The starting design is a 126-residue nanobody directed at the 50S ribosomal protein L7ae from Oscillospiraceae.

Target sequence: MKNSKRRWRKVNDRLLNFLGLCRRAGKMKIGCDTVIESVELKNAKLVLLANDISENTKKKVISAISGTTYEILDYSKDELSFALGKTCAVLSVEDEGFAKKLSELISNKGGTLND

Starting nanobody: QVQLVESGGGLVQAGGSLRLSCAASGRTSSLAAMGWFRQAQGKEREFVATIIFGTGRTYYTNSVKGRFTISRDDATNTVYLQMNSLKPEDTAIYYCAAARYLSISGRGLEEEYDYWGQGTQVTVSS

Predicted complex (target, then binder):
């Protein structure tokens, strides 16, 4: 059980590292209300959620991000917060280039569907 | 609400080409993606391709890669599926689908798509 998470983290260290790059480049917004605003202003290109956010928060975010793609990551709030150096359950990516690369990393982990 | 209307289906010889169109009307500004599913007789409906509106990124099921191209005309809210090098196994009813919210990992799952067209028949004869 936990061994598959360790293997998954090893494969997806590139994902967490790239999220860190995105934040340092100033192309990320963090927080439920901040992300919803990011989408409303049409700045958000991709919305990412921790896998252990509450169902109420998840419903609030997803219903408010119409027209934007999203992913529920296989990282907890704690894992994202540690990697980003800030409390994070919900984030938006505000740059098309970062969003495309993150989407590639996310879509390739499943192995069944390819771009 | 969003309405989807497919067109362009028909009968074609193996190795031939068809272009399907899907015109979207209604509250189309709320859509994150549009795509195509197909259902062969006696089989479950399966994902074919989708295009993401915000990034222009496209995704395909493996069996159509290199043969099918999905594209969008932003001005007319119309999505196309160019189908080249058609094979008899491509015979199916093709459905246009649209999503207000689409997760990247769920892009091939029917339940991620909110709106559906009536379908258009594609028949590829050998």
């Amino acid at each position: 059980m936990k061994n598959s998470k360790r293997r998954w983290r090893k494969v997806n260290d590139r994902l967490l590292n790239f999220l860190g790059l995105c934040r340092r480049a100033g192309k990320m917004k963090i927080g439920c209300d901040t992300v919803i605003e990011s989408v409303e202003l049409k700045n958000a290109k991709l919305v990412l959620l921790a896998n252990d956010i509450s169902e109420n928060t998840k419903k609030k975010v997803i219903s408010a991000i119409s027209g934007t793609t999203y992913e529920i990551l296989d990282y907890s709030k704690d894992e994202l917060s540690f990697a980003l150096g800030k409390t994070c359950a919900v984030l938006s990516v505000e740059d098309e280039g970062f969003a495309k690369k993150l989407s590639e990393l996310i879509s390739n982990k499943g192995g069944t569907l390819n771009d | 609400q969003v309405q989807l209307v497919e067109s362009g289906g028909g009968l074609v010889q193996a190795g031939g080409s068809l272009r399907l169109s899907c015109a979207a009307s209604g509250r189309t500004s709320s859509l994150a993606a549009m795509g195509w599913f197909r259902q062969a007789q006696g089989k479950e409906r399966e994902f074919v391709a989708t295009i993401i509106f915000g990034t222009g990124r496209t995704y395909y099921t493996n069996s159509v890669k290199g043969r099918f191209t999905i594209s969008r005309d932003d001005a007319t809210n119309t999505v196309y599926l160019q189908m080249n090098s058609l094979k008899p196994e491509d015979t199916a009813i093709y459905y246009c689908a649209a999503a207000r919210y689409l997760s990247i990992s769920g892009r091939g799952l029917e339940e991620e798509y909110d709106y559906w067209g009536q379908g258009t028949q594609v028949t590829v004869s050998s």

Numbering is sequential along each chain, not by an antibody scheme. Nothing here is measured in a lab: the structures are computed, and each effect is judged by a prediction model's score for the interface.

The binder's CDR3 lies along a target strand, forming backbone hydrogen bonds with the target's Gly67, Tyr70 and Glu71, while binder Ile104 rests against target Leu46, Ser103, Ile106 and Ser107. CDR1 meets the target loop around Gly67, CDR2 reaches Thr69, Glu104 and Asp115, and the framework touches the target's C-terminal tail. Each trial is compared with the baseline, the best design so far.

## Trial 1: Position 101

The edit is Tyr101 to Asp, in CDR3, where the tyrosine lies against target Ile62, Ser63, Ile65, Ser66 and Tyr70. The variant comes out behind in the prediction and is dropped. The model cannot place it reliably. A carboxylate is costly to strip of water, and this uncharged patch probably offers little in return.

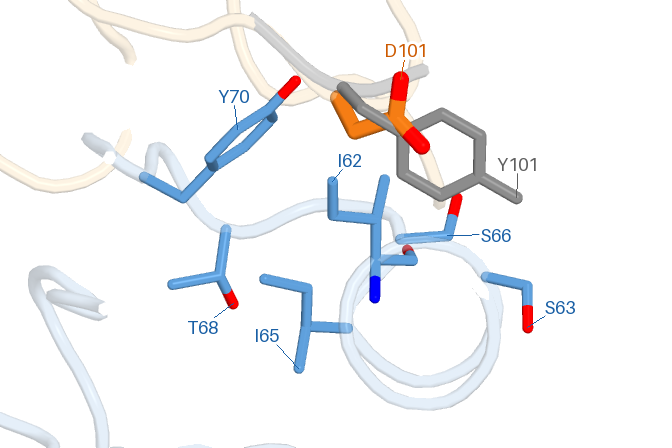
Tyr101 to Asp, with the old side chain gray, the new one orange, and target residues including Ile62, Ser66 and Tyr70 blue. Only one of the repeated predictions is pictured each time, with dashes for its possible hydrogen bonds; some don't hold up in repeat predictions, and the text doesn't count them.

## Trial 2: Positions 101 and 108

Two CDR3 edits come together, Tyr101 to Pro and Gly108 to Arg. The tyrosine covers the same patch, while the glycine only grazes target Leu113. The modelled interface deteriorates, so neither is kept. The binder's placement becomes uncertain. Proline might distort the backbone where it pairs with the target, but the two effects cannot be separated.

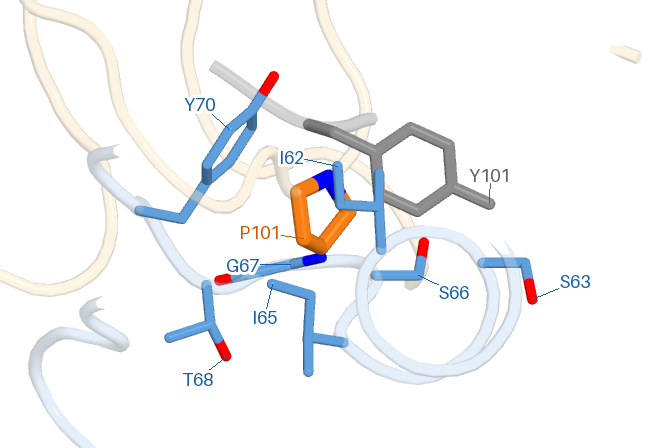
Tyr101 to Pro, laid onto the earlier design's pose, near target Ile62, Ser66 and Tyr70.

## Trial 3: Position 58

In CDR2, Thr58 to Arg replaces a residue that only brushes target Asp115. The edit is predicted to be neutral and is not carried forward. Arginine makes no more contact than threonine did. Its binder neighbours Arg57 and Tyr59 pick up target Lys100 and Ser107, respectively, with no evident benefit.

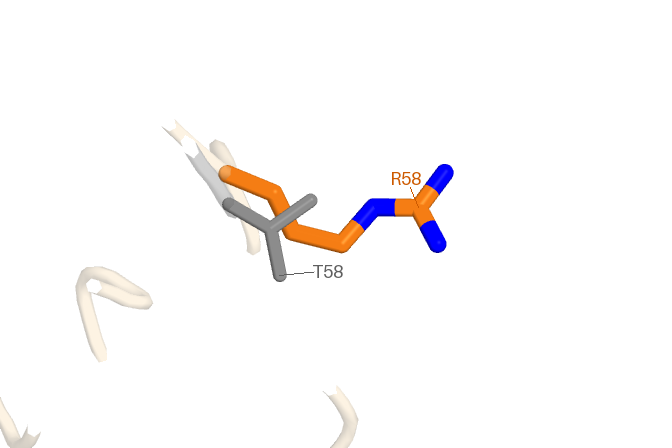
Thr58 to Arg, with no target residue close enough to be drawn.

## Trial 4: Positions 102 and 105

This trial combines Leu102 to Phe with Ser105 to Thr, both in CDR3. The leucine pairs backbone to backbone with target Tyr70, and the serine bonds to target Glu71 through both backbone and side chain. The pair is inferior by the score and is discarded. No dependable pose emerges. Either the ring or threonine's extra methyl could disturb this closely bonded stretch.

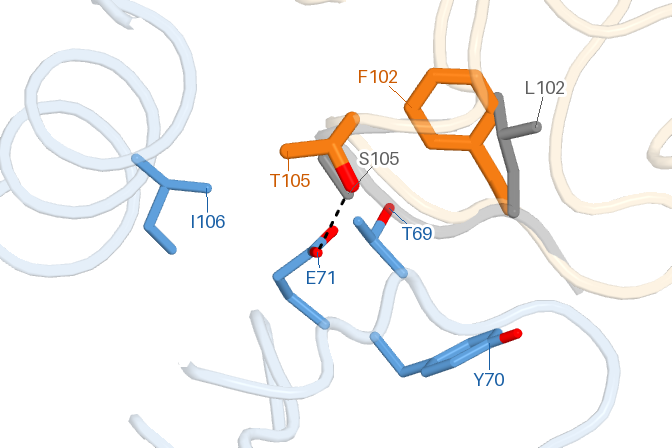
Leu102 to Phe and Ser105 to Thr, beside target Thr69, Tyr70, Glu71 and Ile106.

## Trial 5: Position 59

Tyr59 to His changes a CDR2 ring that rests on target Asp115. This is predicted to be deleterious, and tyrosine stays. The model is unsure where the variant sits, so contacts cannot explain the result, although the shorter histidine may simply fail to reach the target.

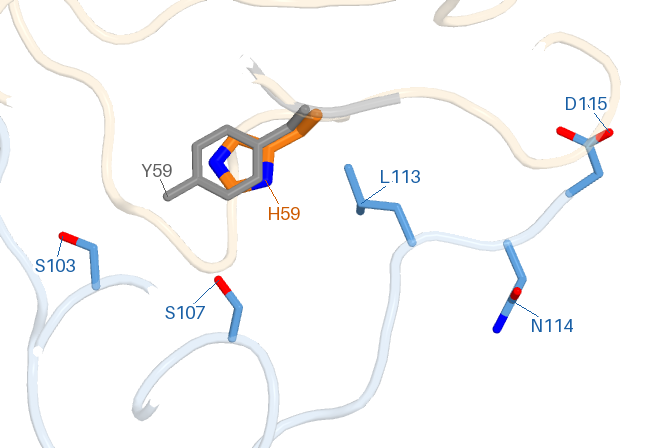
Tyr59 to His, near target Ser103, Ser107 and Asp115.

## Trial 6: Position 101

Tyr101 to Trp enlarges the ring lying against target Ile62, Ile65, Tyr70 and the nearby serines. Tryptophan comes out behind in the prediction, leaving the baseline unchanged. The complex has no well-defined arrangement. A double ring offers more surface to bury, but may need more room than this site has.

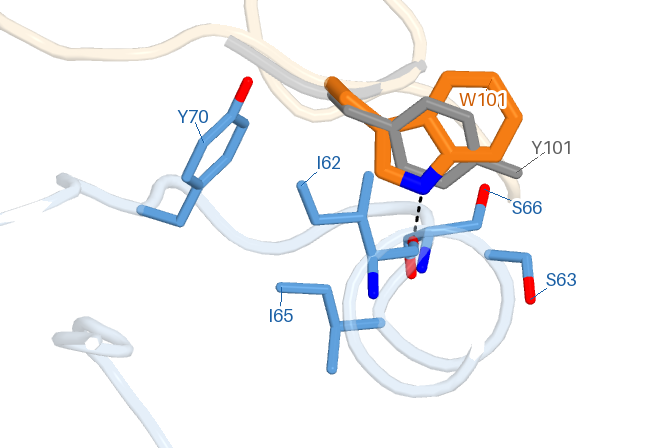
Tyr101 to Trp, among target Ile62, Ser63, Ile65, Ser66 and Tyr70.

## Trial 7: Position 107

Arg107 to Asp reverses the charge of a CDR3 residue touching target Ser107 and Leu113. The modelled interface deteriorates, and arginine is retained. Again there is no trustworthy pose. The cause could be the lost reach or the negative charge, since target Glu71 is bound by nearby binder residues.

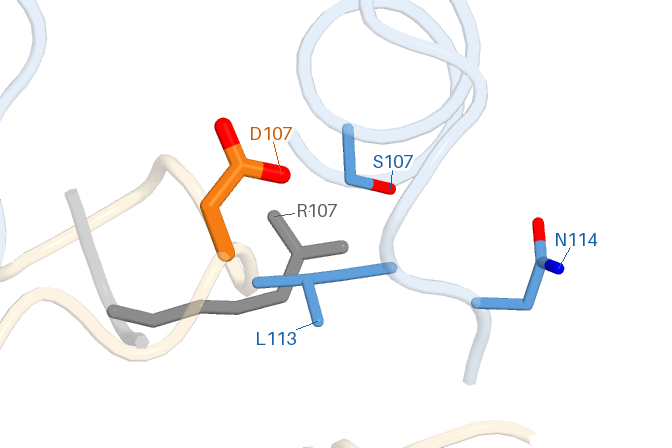
Arg107 to Asp, laid onto the earlier design's pose, near target Ser107, Leu113 and Asn114.

## Trial 8: Position 57

The edit is Arg57 to Lys, in CDR2, where arginine leans on Glu104 of a target helix. Lysine is superior by the score and enters the baseline. It forms a salt bridge with Glu104 and also contacts target Lys100. Binder Thr55 gains target Ala99, and binder Tyr59 gains target Ser107. Since the Lys100 and Ser107 contacts also appear in trial 3 without benefit, the salt bridge is the likelier explanation. Residues of equal charge can differ in how well they fit.

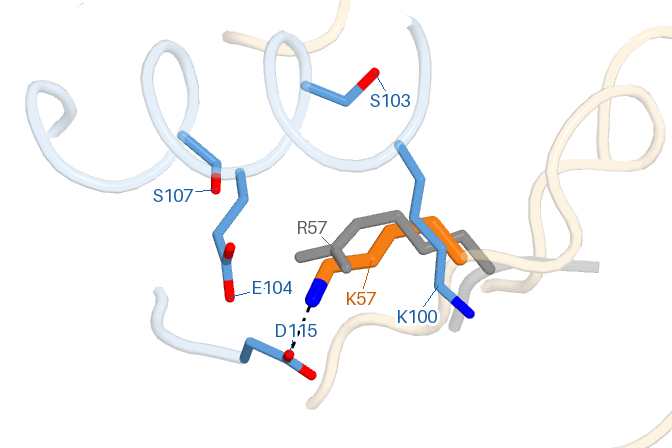
Arg57 to Lys, facing target Lys100, Ser103 and Glu104.

## Trial 9: Position 55

Thr55 to Ile swaps a hydroxyl for more hydrocarbon at a CDR2 position touching target Ala99. The modelled interface improves greatly, and the edit is kept. Isoleucine contacts both Ala99 and Glu96 on the target helix, while binder Ile104 gains target Thr69. The larger nonpolar side chain probably covers the alanine and the carbon stem of the glutamate more fully.

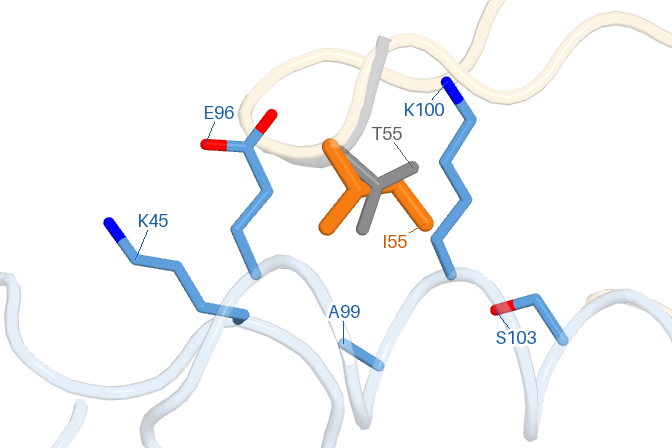
Thr55 to Ile, near target Lys45, Glu96, Ala99 and Lys100.

## Trial 10: Position 101

Next is Tyr101 to His. In the current baseline, tyrosine touches target Ile62, Ser63 and Ser66 and hydrogen-bonds to the Ser63 backbone. The edit is predicted to be beneficial and is adopted. Histidine contacts Ile62 and Ser66, bonding to the backbone of the first and the side chain of the second, although binder Ser30 loses its own bond to Ser66. A smaller ring may fit more comfortably at this helix end.

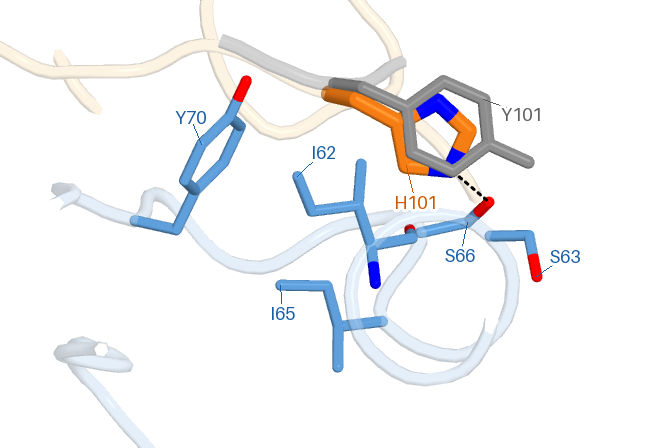
Tyr101 to His, beside target Ile62, Ser63, Ser66 and Tyr70.

## Trial 11: Position 102

Leu102 to Phe now appears alone, at a residue whose contact is its backbone pairing with target Tyr70. The prediction is essentially level, so leucine remains. Phenylalanine preserves the pairing and adds contact with target Thr69. Among other small shifts, binder Ser30 regains its bond to target Ser66 while binder His101 loses its own. This tolerance casts suspicion on Ser105 to Thr in trial 4, though the baseline has changed since.

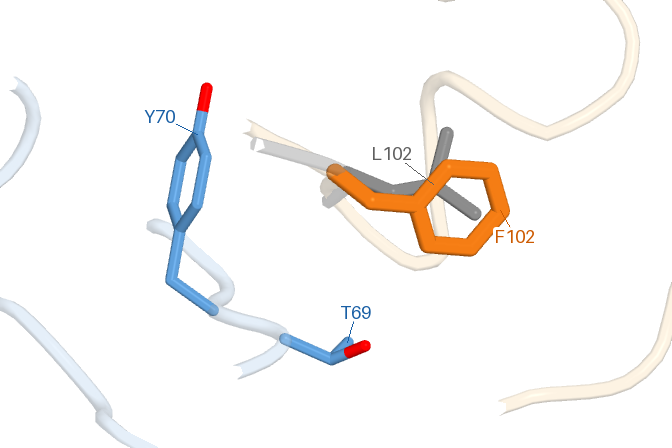
Leu102 to Phe, next to target Thr69 and Tyr70.

## Trial 12: Positions 101 and 103

His101 to Asn is paired with Ser103 to Tyr in the binder's CDR3. The histidine bonds to target Ile62 and Ser66, and the serine sits against target Tyr70. The variant comes out far behind in the prediction and is set aside. It cannot be positioned with any certainty. A bulky ring might crowd Tyr70, or asparagine might fill its site poorly, but neither edit is tested alone.

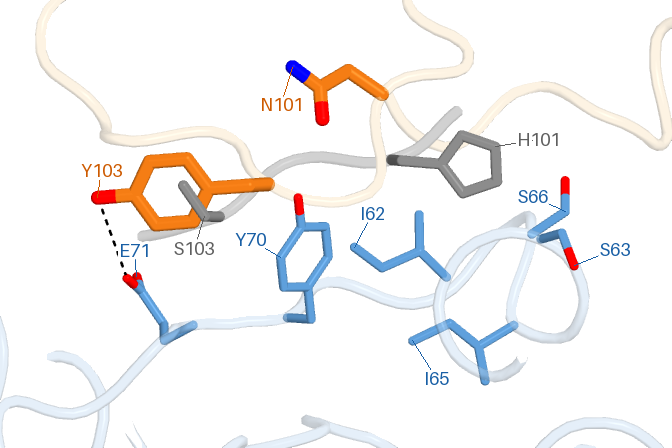
His101 to Asn and Ser103 to Tyr, near target Ile62, Ser66, Tyr70 and Glu71.

## Trial 13: Positions 101 and 108

The edits are His101 to Val and Gly108 to Arg. Histidine holds its bonds to target Ile62 and Ser66, and glycine is at the fringe of target Leu113. Together they come out ahead in the prediction, and both join the baseline. Valine settles against target Ile65 and Tyr70, while binder Arg100 takes over contact and hydrogen bonding with target Ser66. Arg108 makes no lasting contact with the target. Compact nonpolar packing is a plausible explanation, but the gain belongs to the pair, since arginine could act indirectly.

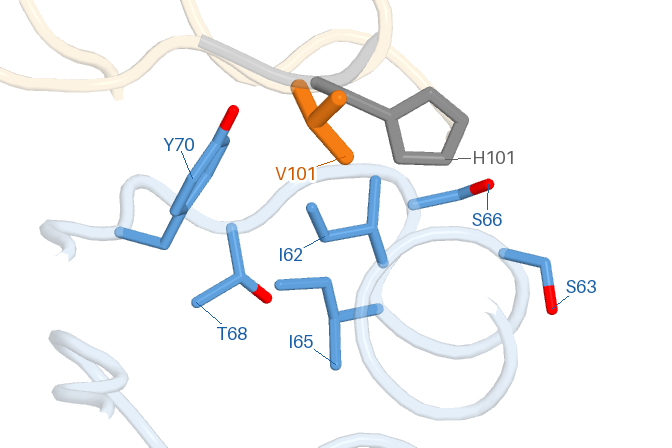
His101 to Val, among target Ile62, Ile65, Ser66 and Tyr70.

## Trial 14: Position 101

Val101 to Thr puts a hydroxyl in place of one methyl on the side chain touching target Ile65 and Tyr70. The score shows little difference, and valine stays. Threonine keeps Tyr70 and bonds to the backbone of target Thr68, but gives up Ile65, and binder Ile104 loses target Thr69. The shared branched shape may matter more than strict hydrophobicity.

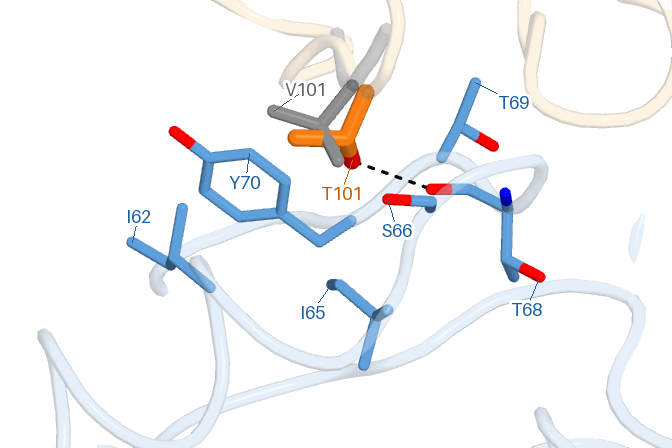
Val101 to Thr, near target Ile65, Thr68 and Tyr70.

## Trial 15: Positions 54 and 100

Gly54 to Asn in CDR2 accompanies Arg100 to Ser in CDR3. The glycine skims target Glu96. The arginine bonds to target Ser66 and the Ile62 backbone, and pairs its own backbone with target Gly67. The combination is predicted to be neutral and is not adopted. Asparagine reaches target Lys45, serine keeps only the Gly67 pairing, and binder Val101 gains target Ser66. Either arginine's side-chain bonds contribute little, or the new contacts offset their loss.

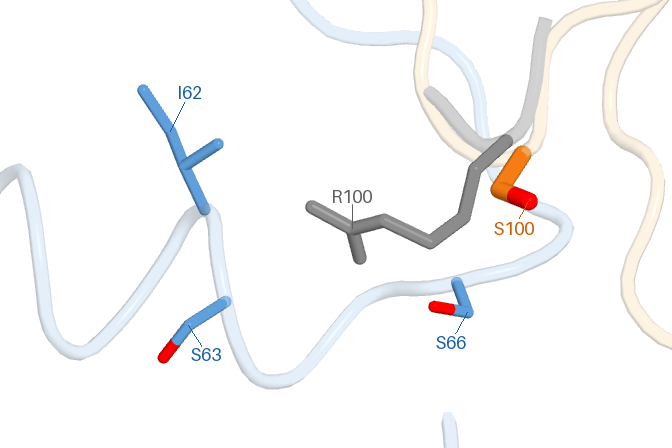
Arg100 to Ser, near target Ile62, Ser63 and Ser66.

## Trial 16: Positions 59 and 101

Tyr59 to His is combined with Val101 to Pro. The tyrosine now bonds to the backbone of target Ser103 and rests on target Ser107, while the valine touches target Ile65 and Tyr70. The modelled interface deteriorates sharply, and the baseline stands. No credible pose is found. Histidine at 59 was already unfavorable alone and could not reach as far as tyrosine's hydroxyl, so proline's share is unclear.

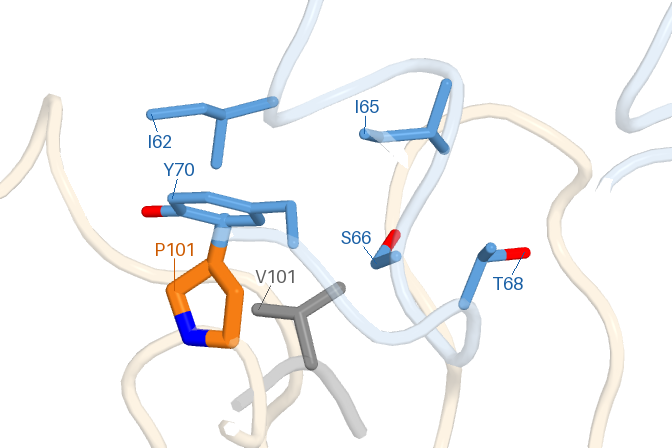
Val101 to Pro, beside target Ile62, Ile65, Ser66 and Tyr70.

## What this target wants

The best design is the one from trial 13, carrying Thr55 to Ile, Arg57 to Lys, Tyr101 to Val and Gly108 to Arg. It is far superior to the start by the score, and its interface is confidently predicted.

Final nanobody: QVQLVESGGGLVQAGGSLRLSCAASGRTSSLAAMGWFRQAQGKEREFVATIIFGIGKTYYTNSVKGRFTISRDDATNTVYLQMNSLKPEDTAIYYCAAARVLSISGRRLEEEYDYWGQGTQVTVSS

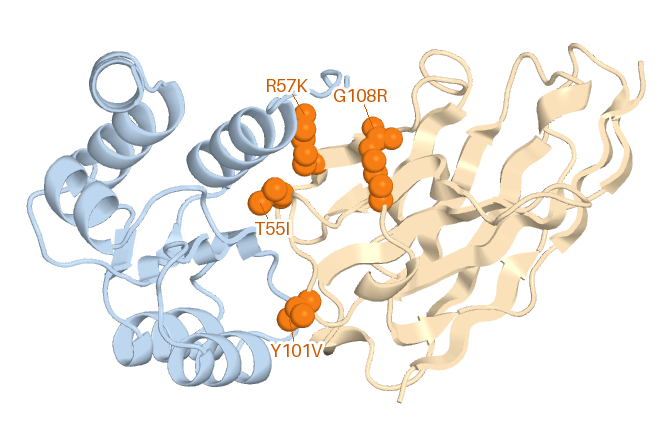
The whole final complex, with the target pale blue, the binder pale orange, and side chains that differ from the start as orange spheres.

The predictions favor a binder that keeps its CDR3 backbone paired with target Gly67, Tyr70 and Glu71, with binder Ile104 tucked against the neighbouring helix. The starting framework contacts with the target's tail are absent from the best model.

In CDR2, they favor a nonpolar isoleucine at 55 over target Glu96 and Ala99, the largest single gain, along with lysine at 57 for target Glu104 and tyrosine at 59 for target Ser103 and Ser107. Binder position 101 appears to suit a modest side chain: histidine outperforms tyrosine, and valine or threonine does better still when Arg108 is present. The tested edits at binder positions 58 and 102, and at 54 with 100, make little difference.

The predictions argue against aspartate or tryptophan at binder position 101, histidine at 59 and aspartate at 107. Proline or asparagine at 101, tyrosine at 103 and threonine at 105 appear only in unfavorable pairs, so they are suspect rather than individually ruled out.